# Reshaping a nanobody against a ribonuclease inhibitor-like protein

The surface this nanobody covers lies near the C-terminal end of the target sequence, where a helix leads through a proline-containing loop into a short strand. It offers leucine and valine side chains, several acidic groups and stretches of exposed backbone. The target is ribonuclease inhibitor-like isoform X2 from Bilateria, possibly just one domain of it.

Target sequence: MCKLTVQCCESLCSALQSSNCVLRELDLSNNDLQDSGVKKLSDGLKIQHCKLDTLRLSGCMVTEEGCGFLSSALTSNPSHLRELDLSYNHPGDSGVKLLSEQLEDPNYTLDKLNLDHGGHTRITAGPRKCSL

Starting nanobody: QVQLVESGGGLVQAGGSLRLSCAASGFAFSIYNMYWYRQAPGKEREWVAAIYAKDGSTRYADSVKGRFTISRDNAKNTVYLQMNSLKPEDTAVYYCNVVVPPTEYTWSRYWGQGTQVTVSA

Predicted complex (target, then binder):
Amino acid sequence: MCKLTVQCCESLCSALQSSNCVLRELDLSNNDLQDSGVKKLSDGLKIQHCKLDTLRLSGCMVTEEGCGFLSSALTSNPSHLRELDLSYNHPGDSGVKLLSEQLEDPNYTLDKLNLDHGGHTRITAGPRKCSL
Amino acid sequence: QVQLVESGGGLVQAGGSLRLSCAASGFAFSIYNMYWYRQAPGKEREWVAAIYAKDGSTRYADSVKGRFTISRDNAKNTVYLQMNSLKPEDTAVYYCNVVVPPTEYTWSRYWGQGTQVTVSA
């Protein structure tokens, strides 16, 4: 089951909010999550016991609005996520500025940020990913 | 390849002073902001101080403001942390770091291995 939608993001958000969640890496690349899907995932990322280290959302139809949701989540829980891949999305100049400036703020511990290929669709989509 | 090597840690009594150094290589040191963080056992990593390359301005966490001073020497590619009036609460591993963009739209934060500071009552 590798075709995820906004609806599936509610279930993933609930799993991330569980105090028993041991998830360190989530790869949802090449799924049509859009900004509303990212918003629901971001609610899970805000939870203090969420220990997710790596989030990959390459090719997920995320725009500058979705970058804002992710930025807000990082503000609420800045000490856990280490790597964020948003390559092959549509962050716009404002999304790039927002997320890259957070790395220069000493309160954030994000180690890697990838916004490469902004505005480009993957020419050959890889298999849709459902990695947990 | 970016390398950061901290030194100057040790054991000191409360009220004492230490000066930490961070030797940097593998990037254009003078144009990047430099940061100090610390991590006490069982605690989250926390920011301590920053020095900004653009204007040389500095910022400090409230817990160290007035006691710690960050500085840099661009000729030696080194950032310093002068720590005065040390308290047992300052006991931690101290890390310097830098954010360097390996490409136009990617960013990576690089950390040193850290230097231990222990402040006894």
């Amino acid at each position: 089951m590798c075709k995820l939608t906004v609806q599936c993001c509610e279930s993933l958000c609930s799993a991330l909010q569980s105090s028993n969640c041991v998830l360190r890496e989530l790869d949802l690349s090449n799924n049509d999550l859009q900004d509303s899907g990212v918003k629901k995932l971001s609610d899970g990322l805000k939870i203090q016991h969420c220990k997710l280290d790596t989030l990959r959302l390459s090719g997920c139809m995320v725009t500058e609005e979705g970058c804002g949701f992710l930025s807000s989540a990082l503000t609420s829980n800045p000490s856990h996520l280490r790597e964020l891949d948003l390559s092959y999305n549509h962050p716009g100049d404002s999304g790039v500025k927002l997320l890259s400036e957070q790395l220069e703020d000493p309160n954030y511990t994000l180690d890697k940020l990838n916004l490469d290929h902004g505005g480009h669709t993957r020419i050959t989509a890889g298999p849709r990913k459902c990695s947990l | 390849q970016v390398q950061l090597v901290e030194s100057g840690g040790g054991l000191v009594q409360a009220g004492g002073s230490l000066r930490l150094s961070c030797a940097a290589s593998g990037f254009a040191f003078s144009i990047y902001n430099m940061y100090w963080y610390r991590q006490a056992p069982g605690k989250e990593r926390e920011w301590v101080a920053a020095i900004y390359a653009k204007d040389g301005s500095t910022r400090y966490a409230d817990s160290v403001k007035g006691r710690f001073t960050i500085s840099r020497d661009n000729a030696k590619n080194t950032v310093y942390l002068q720590m005065n009036s040390l308290k047992p609460e300052d006991t931690a591993v101290y890390y310097c770091n830098v954010v360097v963009p390996p490409t136009e739209y990617t960013w990576s934060r690089y950390w040193g291995q850290g230097t231990q500071v222990t402040v006894s009552a």

All structures and binding outcomes here are computed rather than measured. Residues are numbered sequentially along each chain, without an antibody numbering scheme.

In the starting model, the binder's CDR3 runs along the target strand, with Y105, W107 and R109 making backbone hydrogen bonds to target L115, L113 and D111. Binder Y35 in CDR1, R59 in CDR2, and framework Y37 and W47 gather around target P106. Each candidate is made from the best design so far, called the parent, and compared with it.

## T106->I/S108->D

What do an isoleucine and an aspartate do in CDR3? The candidate ranks about the same, so the parent stays. Binder I106 keeps threonine's contact with target N114 and also reaches D116. Binder D108, like the serine, only grazes target D111 and K112, so its new charge finds no firm partner.

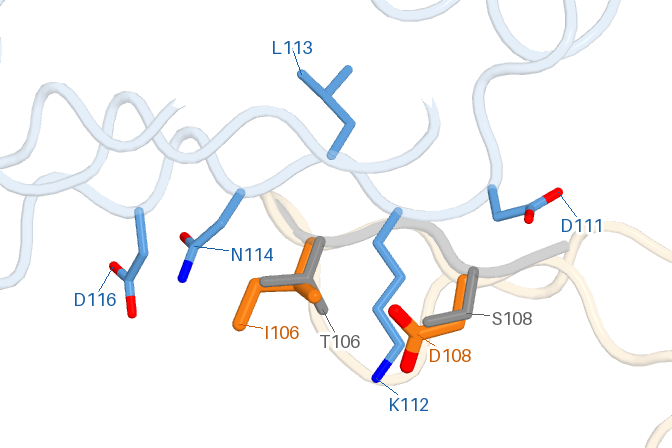
T106->I/S108->D near target D111, K112, N114 and D116, with old side chains gray, new ones orange and target residues blue. Each close-up shows one of several predicted models, with close polar atoms joined by dashes; a bond that most other predictions lack is treated as absent in the text.

## Y52->K/R109->L

How does lysine in CDR2 fare alongside leucine in CDR3? Predicted affinity is far lower, and the binder cannot be placed reliably. Binder Y52 only skims target E104 and P106, but R109 hydrogen-bonds to the backbone of target L103 and L110. Leucine's side chain cannot donate such bonds, which may explain the loss.

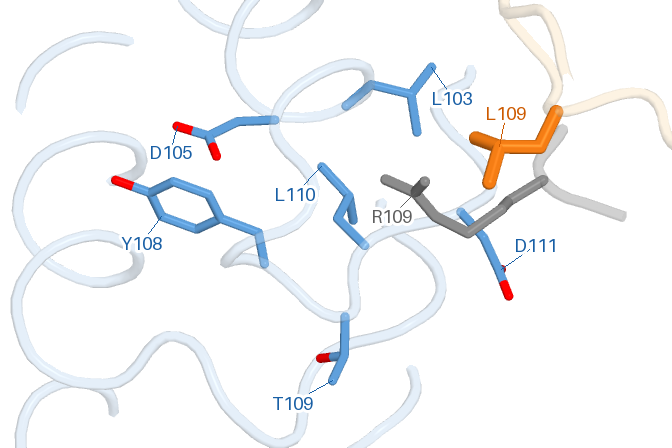
R109->L beside target L103, L110 and D111.

## Y35->N/V99->A

What if a side chain shrinks in both CDR1 and CDR3? This pair ranks far worse, with no dependable bound arrangement. In the parent, Y35 rests against target P106 and hydrogen-bonds to the backbone of target E104, while V99 brushes target L103. Asparagine probably lacks the reach and flat surface to stand in for tyrosine.

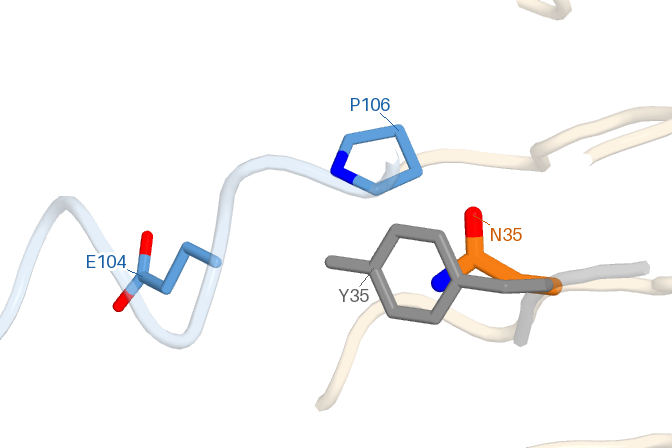
Y35->N beside target E104 and P106.

## Y35->R/W107->T

What happens when aromatic rings give way to arginine and threonine? The modelled interaction gets much weaker, and its geometry is uncertain. The parent's W107 spreads across target S100, L103, L113 and L115, a mostly hydrophobic patch that threonine is probably too small to cover. The binder also loses its Y35 ring, so either substitution could be responsible.

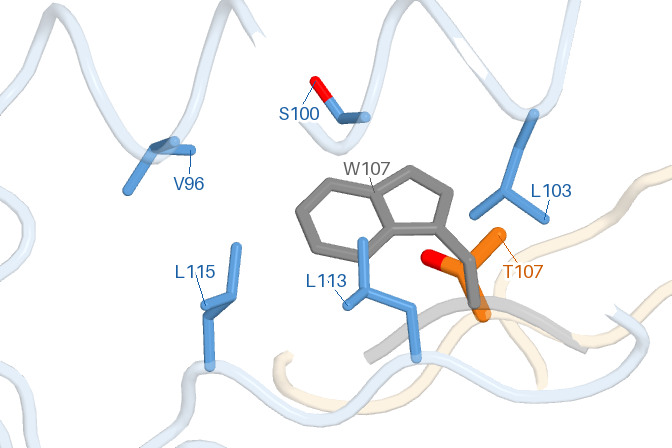
W107->T, laid onto the parent's pose, near target L103, L113 and L115.

## Y35->V/R109->G

How do valine in CDR1 and glycine in CDR3 compare with the parent? They underperform badly in silico, leaving no trustworthy pose. Valine lacks the hydroxyl that binder Y35 can offer the backbone of target E104. Glycine removes the side chain lying against target D111 and may also loosen CDR3.

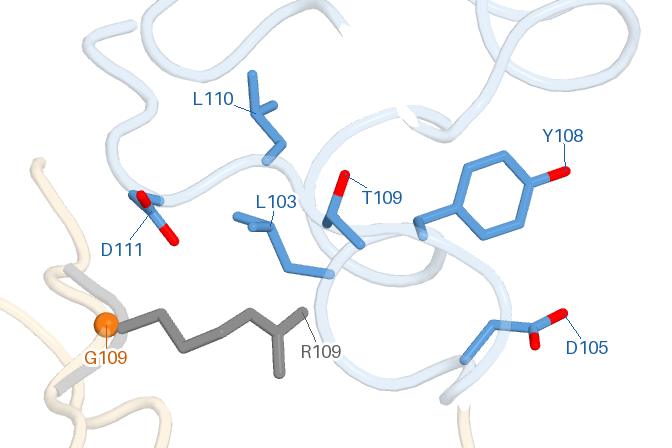
R109->G, laid onto the parent's pose, near target L103, L110 and D111.

## Y52->E/R109->N

What about glutamate in CDR2 with asparagine in CDR3? The candidate is predicted to bind far more weakly, and its placement is unresolved. Asparagine can donate hydrogen bonds but may be too short to reach the target backbone as arginine does. Both substitutions also make the binder more negative, a plausible liability against this acidic surface.

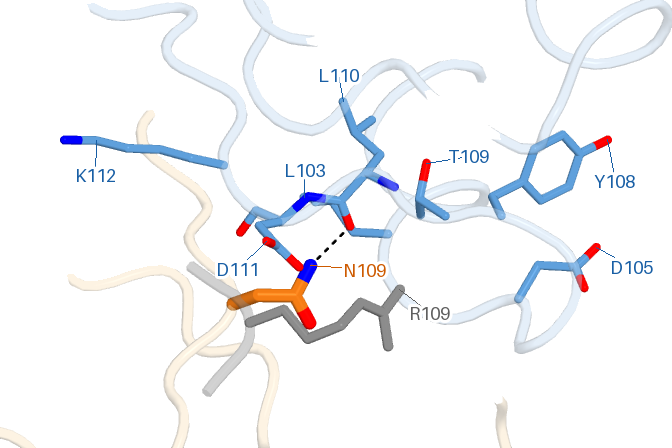
R109->N beside target L103, L110, D111 and K112.

## N33->L/R109->L

Where does a leucine in each of CDR1 and CDR3 leave the design? It ranks far worse, without a credible docked structure. Binder N33 has only a glancing contact with target E104. R109->L has now fared poorly with different partners, which points toward the missing arginine without isolating it.

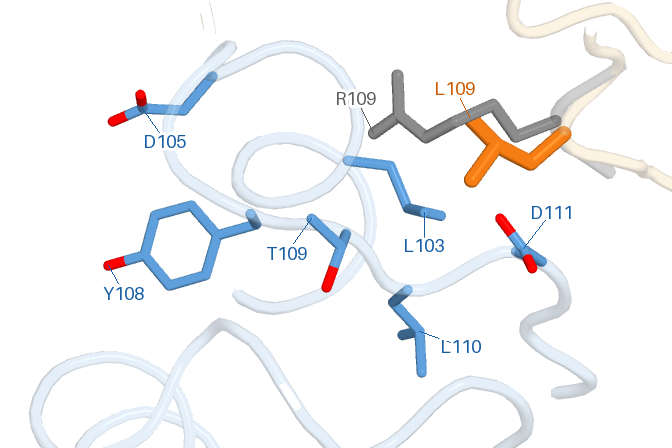
R109->L, laid onto the parent's pose, near target L103, L110 and D111.

## V99->L/E104->R

What comes of a longer hydrophobic side chain and a charge reversal in CDR3? The candidate outperforms the parent in silico, and both substitutions carry forward. Binder L99 settles against target L103, which valine only brushed, so the extra carbon may fill a gap. Binder position 104 has no consistent target contact before or after, although a positive charge could suit the acidic surroundings. Their contributions cannot be separated.

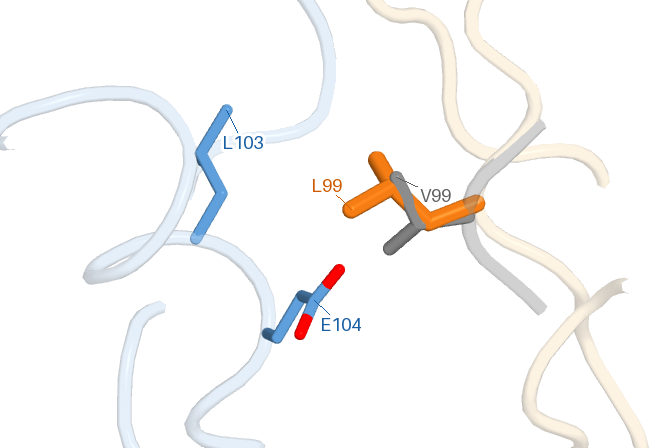
V99->L beside target L103 and E104.

## R59->M/W107->N

How does the new parent respond to methionine in CDR2 and asparagine in CDR3? Predicted affinity falls sharply, and no reliable complex emerges. In this parent, R59 leans on target P106, while W107 covers target V96 as well as its earlier patch. A small polar asparagine seems a poor match for that hydrophobic surface.

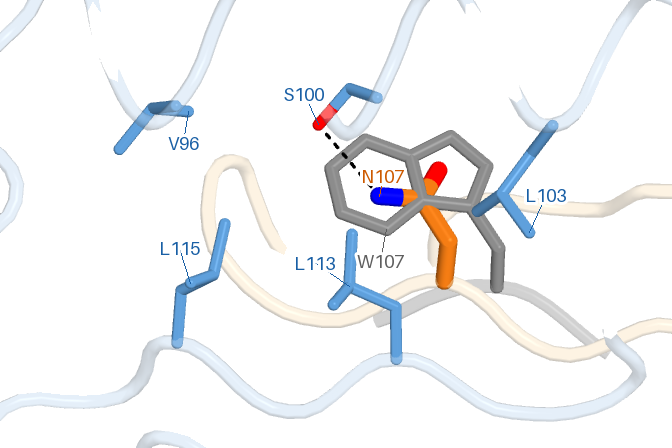
W107->N among target V96, S100, L103, L113 and L115.

## Y52->S/T106->I

What is the effect of serine in CDR2 with isoleucine in CDR3? The modelled interaction gets weaker. Binder S52 loses tyrosine's light touch on target E104 and P106, yet I106 adds contact with target D116, and binder Y35 gains a hydrogen bond to target E104. These contacts do not readily explain the decline.

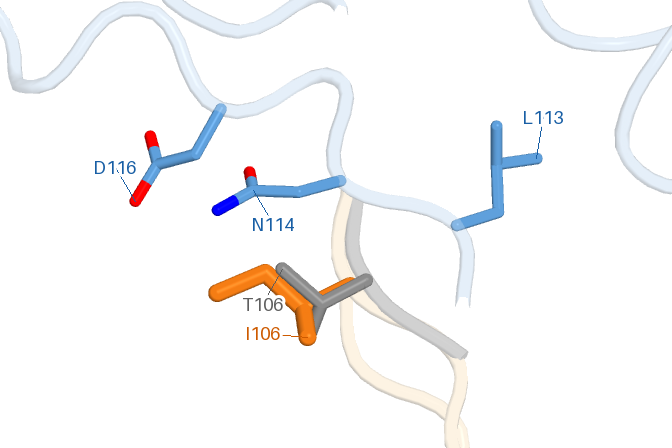
T106->I beside target L113, N114 and D116.

## L99->F/Y105->E

What if CDR3 gains a ring at one position and trades another for an acid? The result ranks far worse. Binder E105 holds on to target L115 but gives up tyrosine's packing against V96, D116 and H117. Binder F99 still meets target L103 while W107 no longer does, perhaps through crowding. New contacts, including a salt bridge from binder R104 to target D116, apparently fail to compensate.

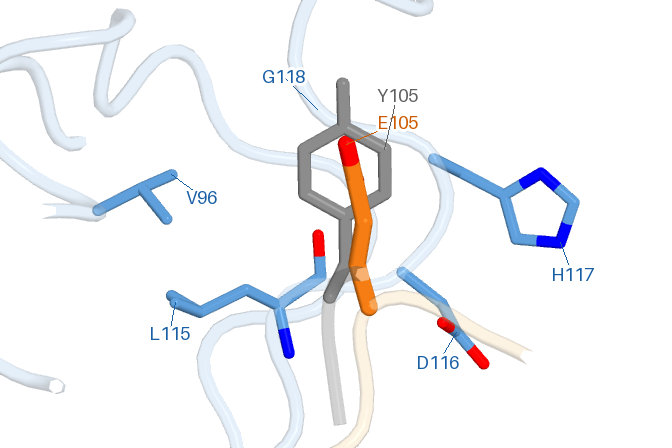
Y105->E beside target V96, L115, D116 and H117.

## Y52->S/W107->F

How does a smaller aromatic in CDR3 do with serine in CDR2? The pair is predicted to bind more weakly. Binder F107 retains target S100, L103 and L113 but loses V96 and L115, while binder N33 and Y35 gain hydrogen bonds to target E104. Reduced coverage may matter, but Y52->S again removes light contacts and could share in the decline.

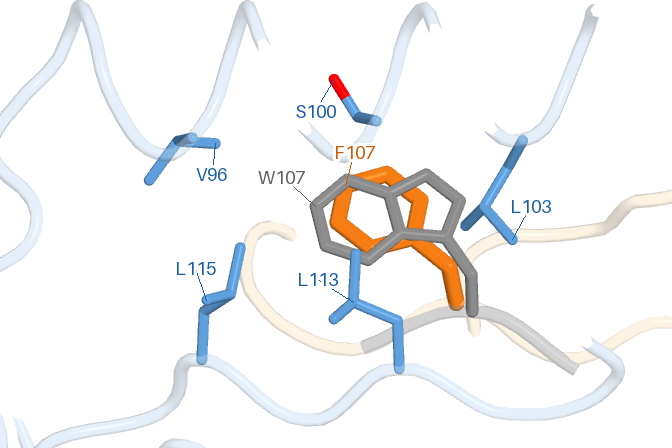
W107->F among target V96, S100, L103, L113 and L115.

## S108->H/R109->I

What do histidine and isoleucine do side by side in CDR3? They underperform heavily in silico, and the binding mode is uncertain. The parent's S108 scarcely engages the target, whereas R109 lies along target D111 and bonds to the backbone of target L103. Isoleucine's lack of side-chain donors is a likely factor.

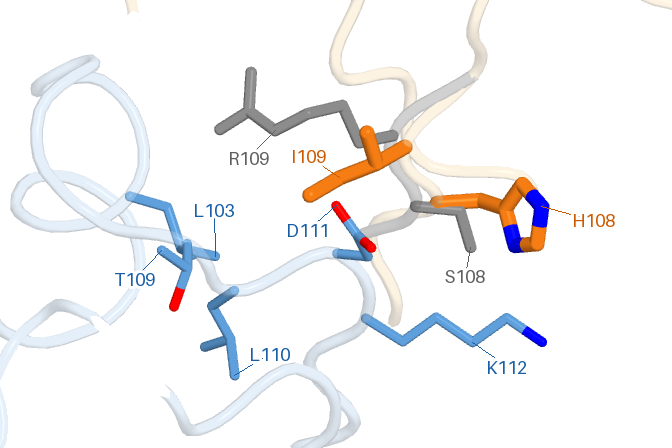
S108->H/R109->I, laid onto the parent's pose, near target L103, D111 and K112.

## Y105->F/W107->S

What follows when CDR3 takes phenylalanine and serine at its strand-facing aromatic positions? Predicted affinity is much lower. Binder F105 keeps most of tyrosine's contacts, though not target V96, while S107 loses all of tryptophan's packing. The backbone bonds to target L115 and L113 survive, suggesting that strand pairing needs side-chain coverage to support it.

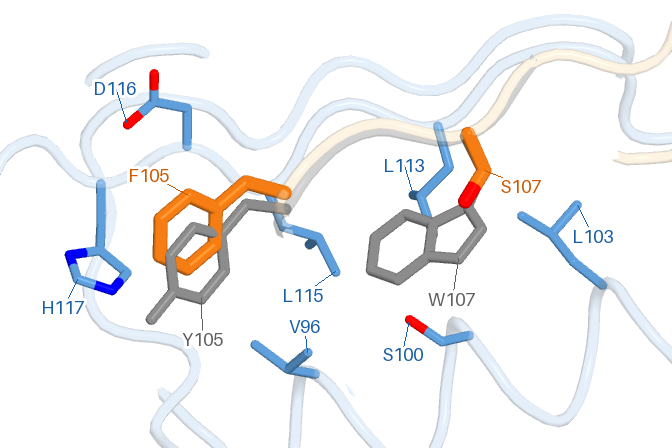
Y105->F/W107->S near target V96, L103, L113, L115 and H117.

## L99->Y/R109->P

How does CDR3 fare with tyrosine and proline? The candidate ranks far worse and has no convincing placement. Proline lacks both arginine's charged tip and a backbone NH, so it could disrupt pairing with target D111. Tyrosine may also be too bulky where binder L99 meets target L103.

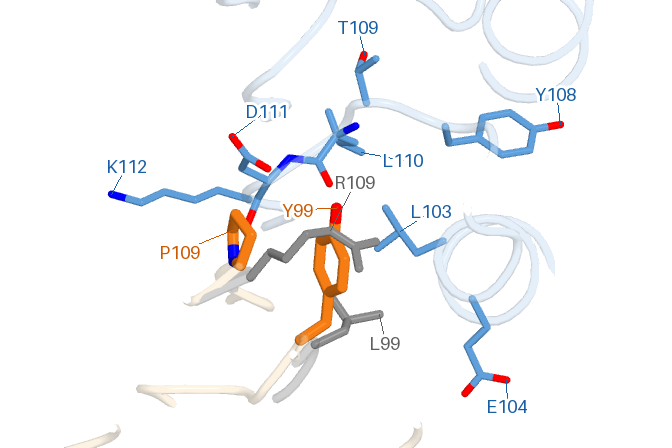
L99->Y/R109->P, laid onto the parent's pose, near target L103, E104 and D111.

## P101->R/S108->E

What happens when opposite charges enter CDR3? The candidate is predicted to bind more tightly and becomes the parent. Binder E108 lies against target K112, which serine only grazed, and R101 brushes target V96 where proline had no lasting contact. Salt bridges also appear from binder R104 to target D93 and from binder R109 to target D111. Better charge matching across the loop is a plausible cause, though neither substitution is tested alone.

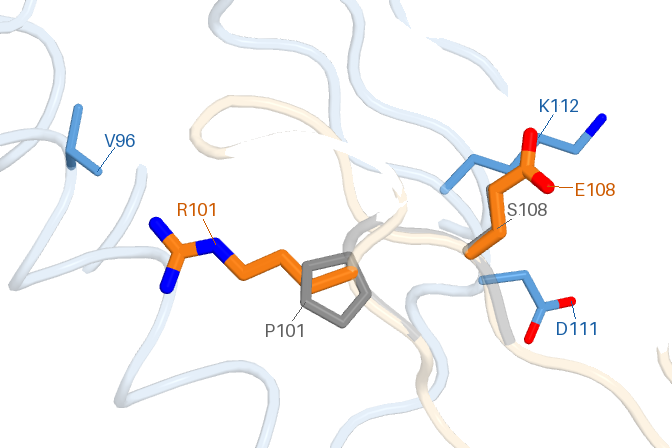
P101->R/S108->E near target V96, D111 and K112.

## N33->D/Y35->D

What does a pair of aspartates do in CDR1? The modelled interaction gets far weaker, so the parent stays. Neither aspartate maintains a target contact, and binder Y35's hold on target E104 and P106 is gone. Farther away, binder R104 loses target D93, and binder W107 loses target V96. Repulsion from target E104 may compound the loss of the ring.

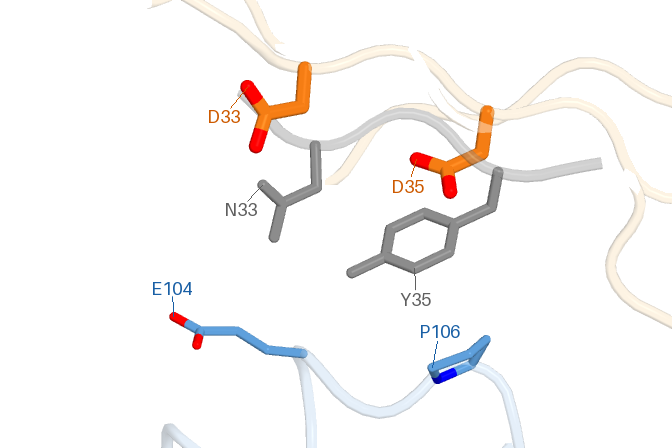
N33->D/Y35->D beside target E104 and P106.

## The resulting design

The best design carries V99->L/P101->R/E104->R/S108->E, all in CDR3. It ranks far better than the start, and its predicted interface is moderately confident.

Final nanobody: QVQLVESGGGLVQAGGSLRLSCAASGFAFSIYNMYWYRQAPGKEREWVAAIYAKDGSTRYADSVKGRFTISRDNAKNTVYLQMNSLKPEDTAVYYCNVLVRPTRYTWERYWGQGTQVTVSA

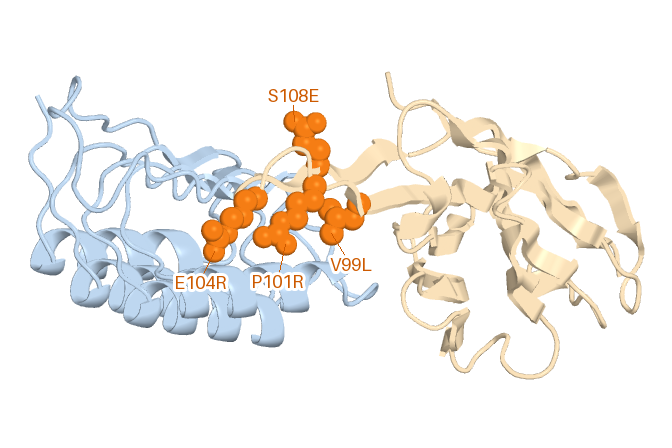
The final complex, with the target pale blue, the binder pale orange and side chains that differ from the start as orange spheres.

## What this target wants

Because substitutions come in pairs, preferences at single positions remain inferences. The predictions favor a CDR3 that pairs with the backbone of target D111, L113 and L115 and covers the neighboring surface with large side chains. On the binder, that means tyrosine at 105, tryptophan at 107 over the hydrophobic patch, and arginine at 109 to engage the target's loop backbone and D111. Around target P106, they favor keeping binder Y35 and possibly Y52. Binder Y37, W47 and R59 also meet that proline, and W111 bonds to target D111, though their individual importance is untested.

At the edges, the predictions favor binder leucine at 99 against target L103, glutamate at 108 beside target K112, and arginines at 101 and 104, the latter reaching target D93. They disfavor designs that strip the ring from binder 35, 105 or 107, replace binder R109, or put acidic side chains next to target E104.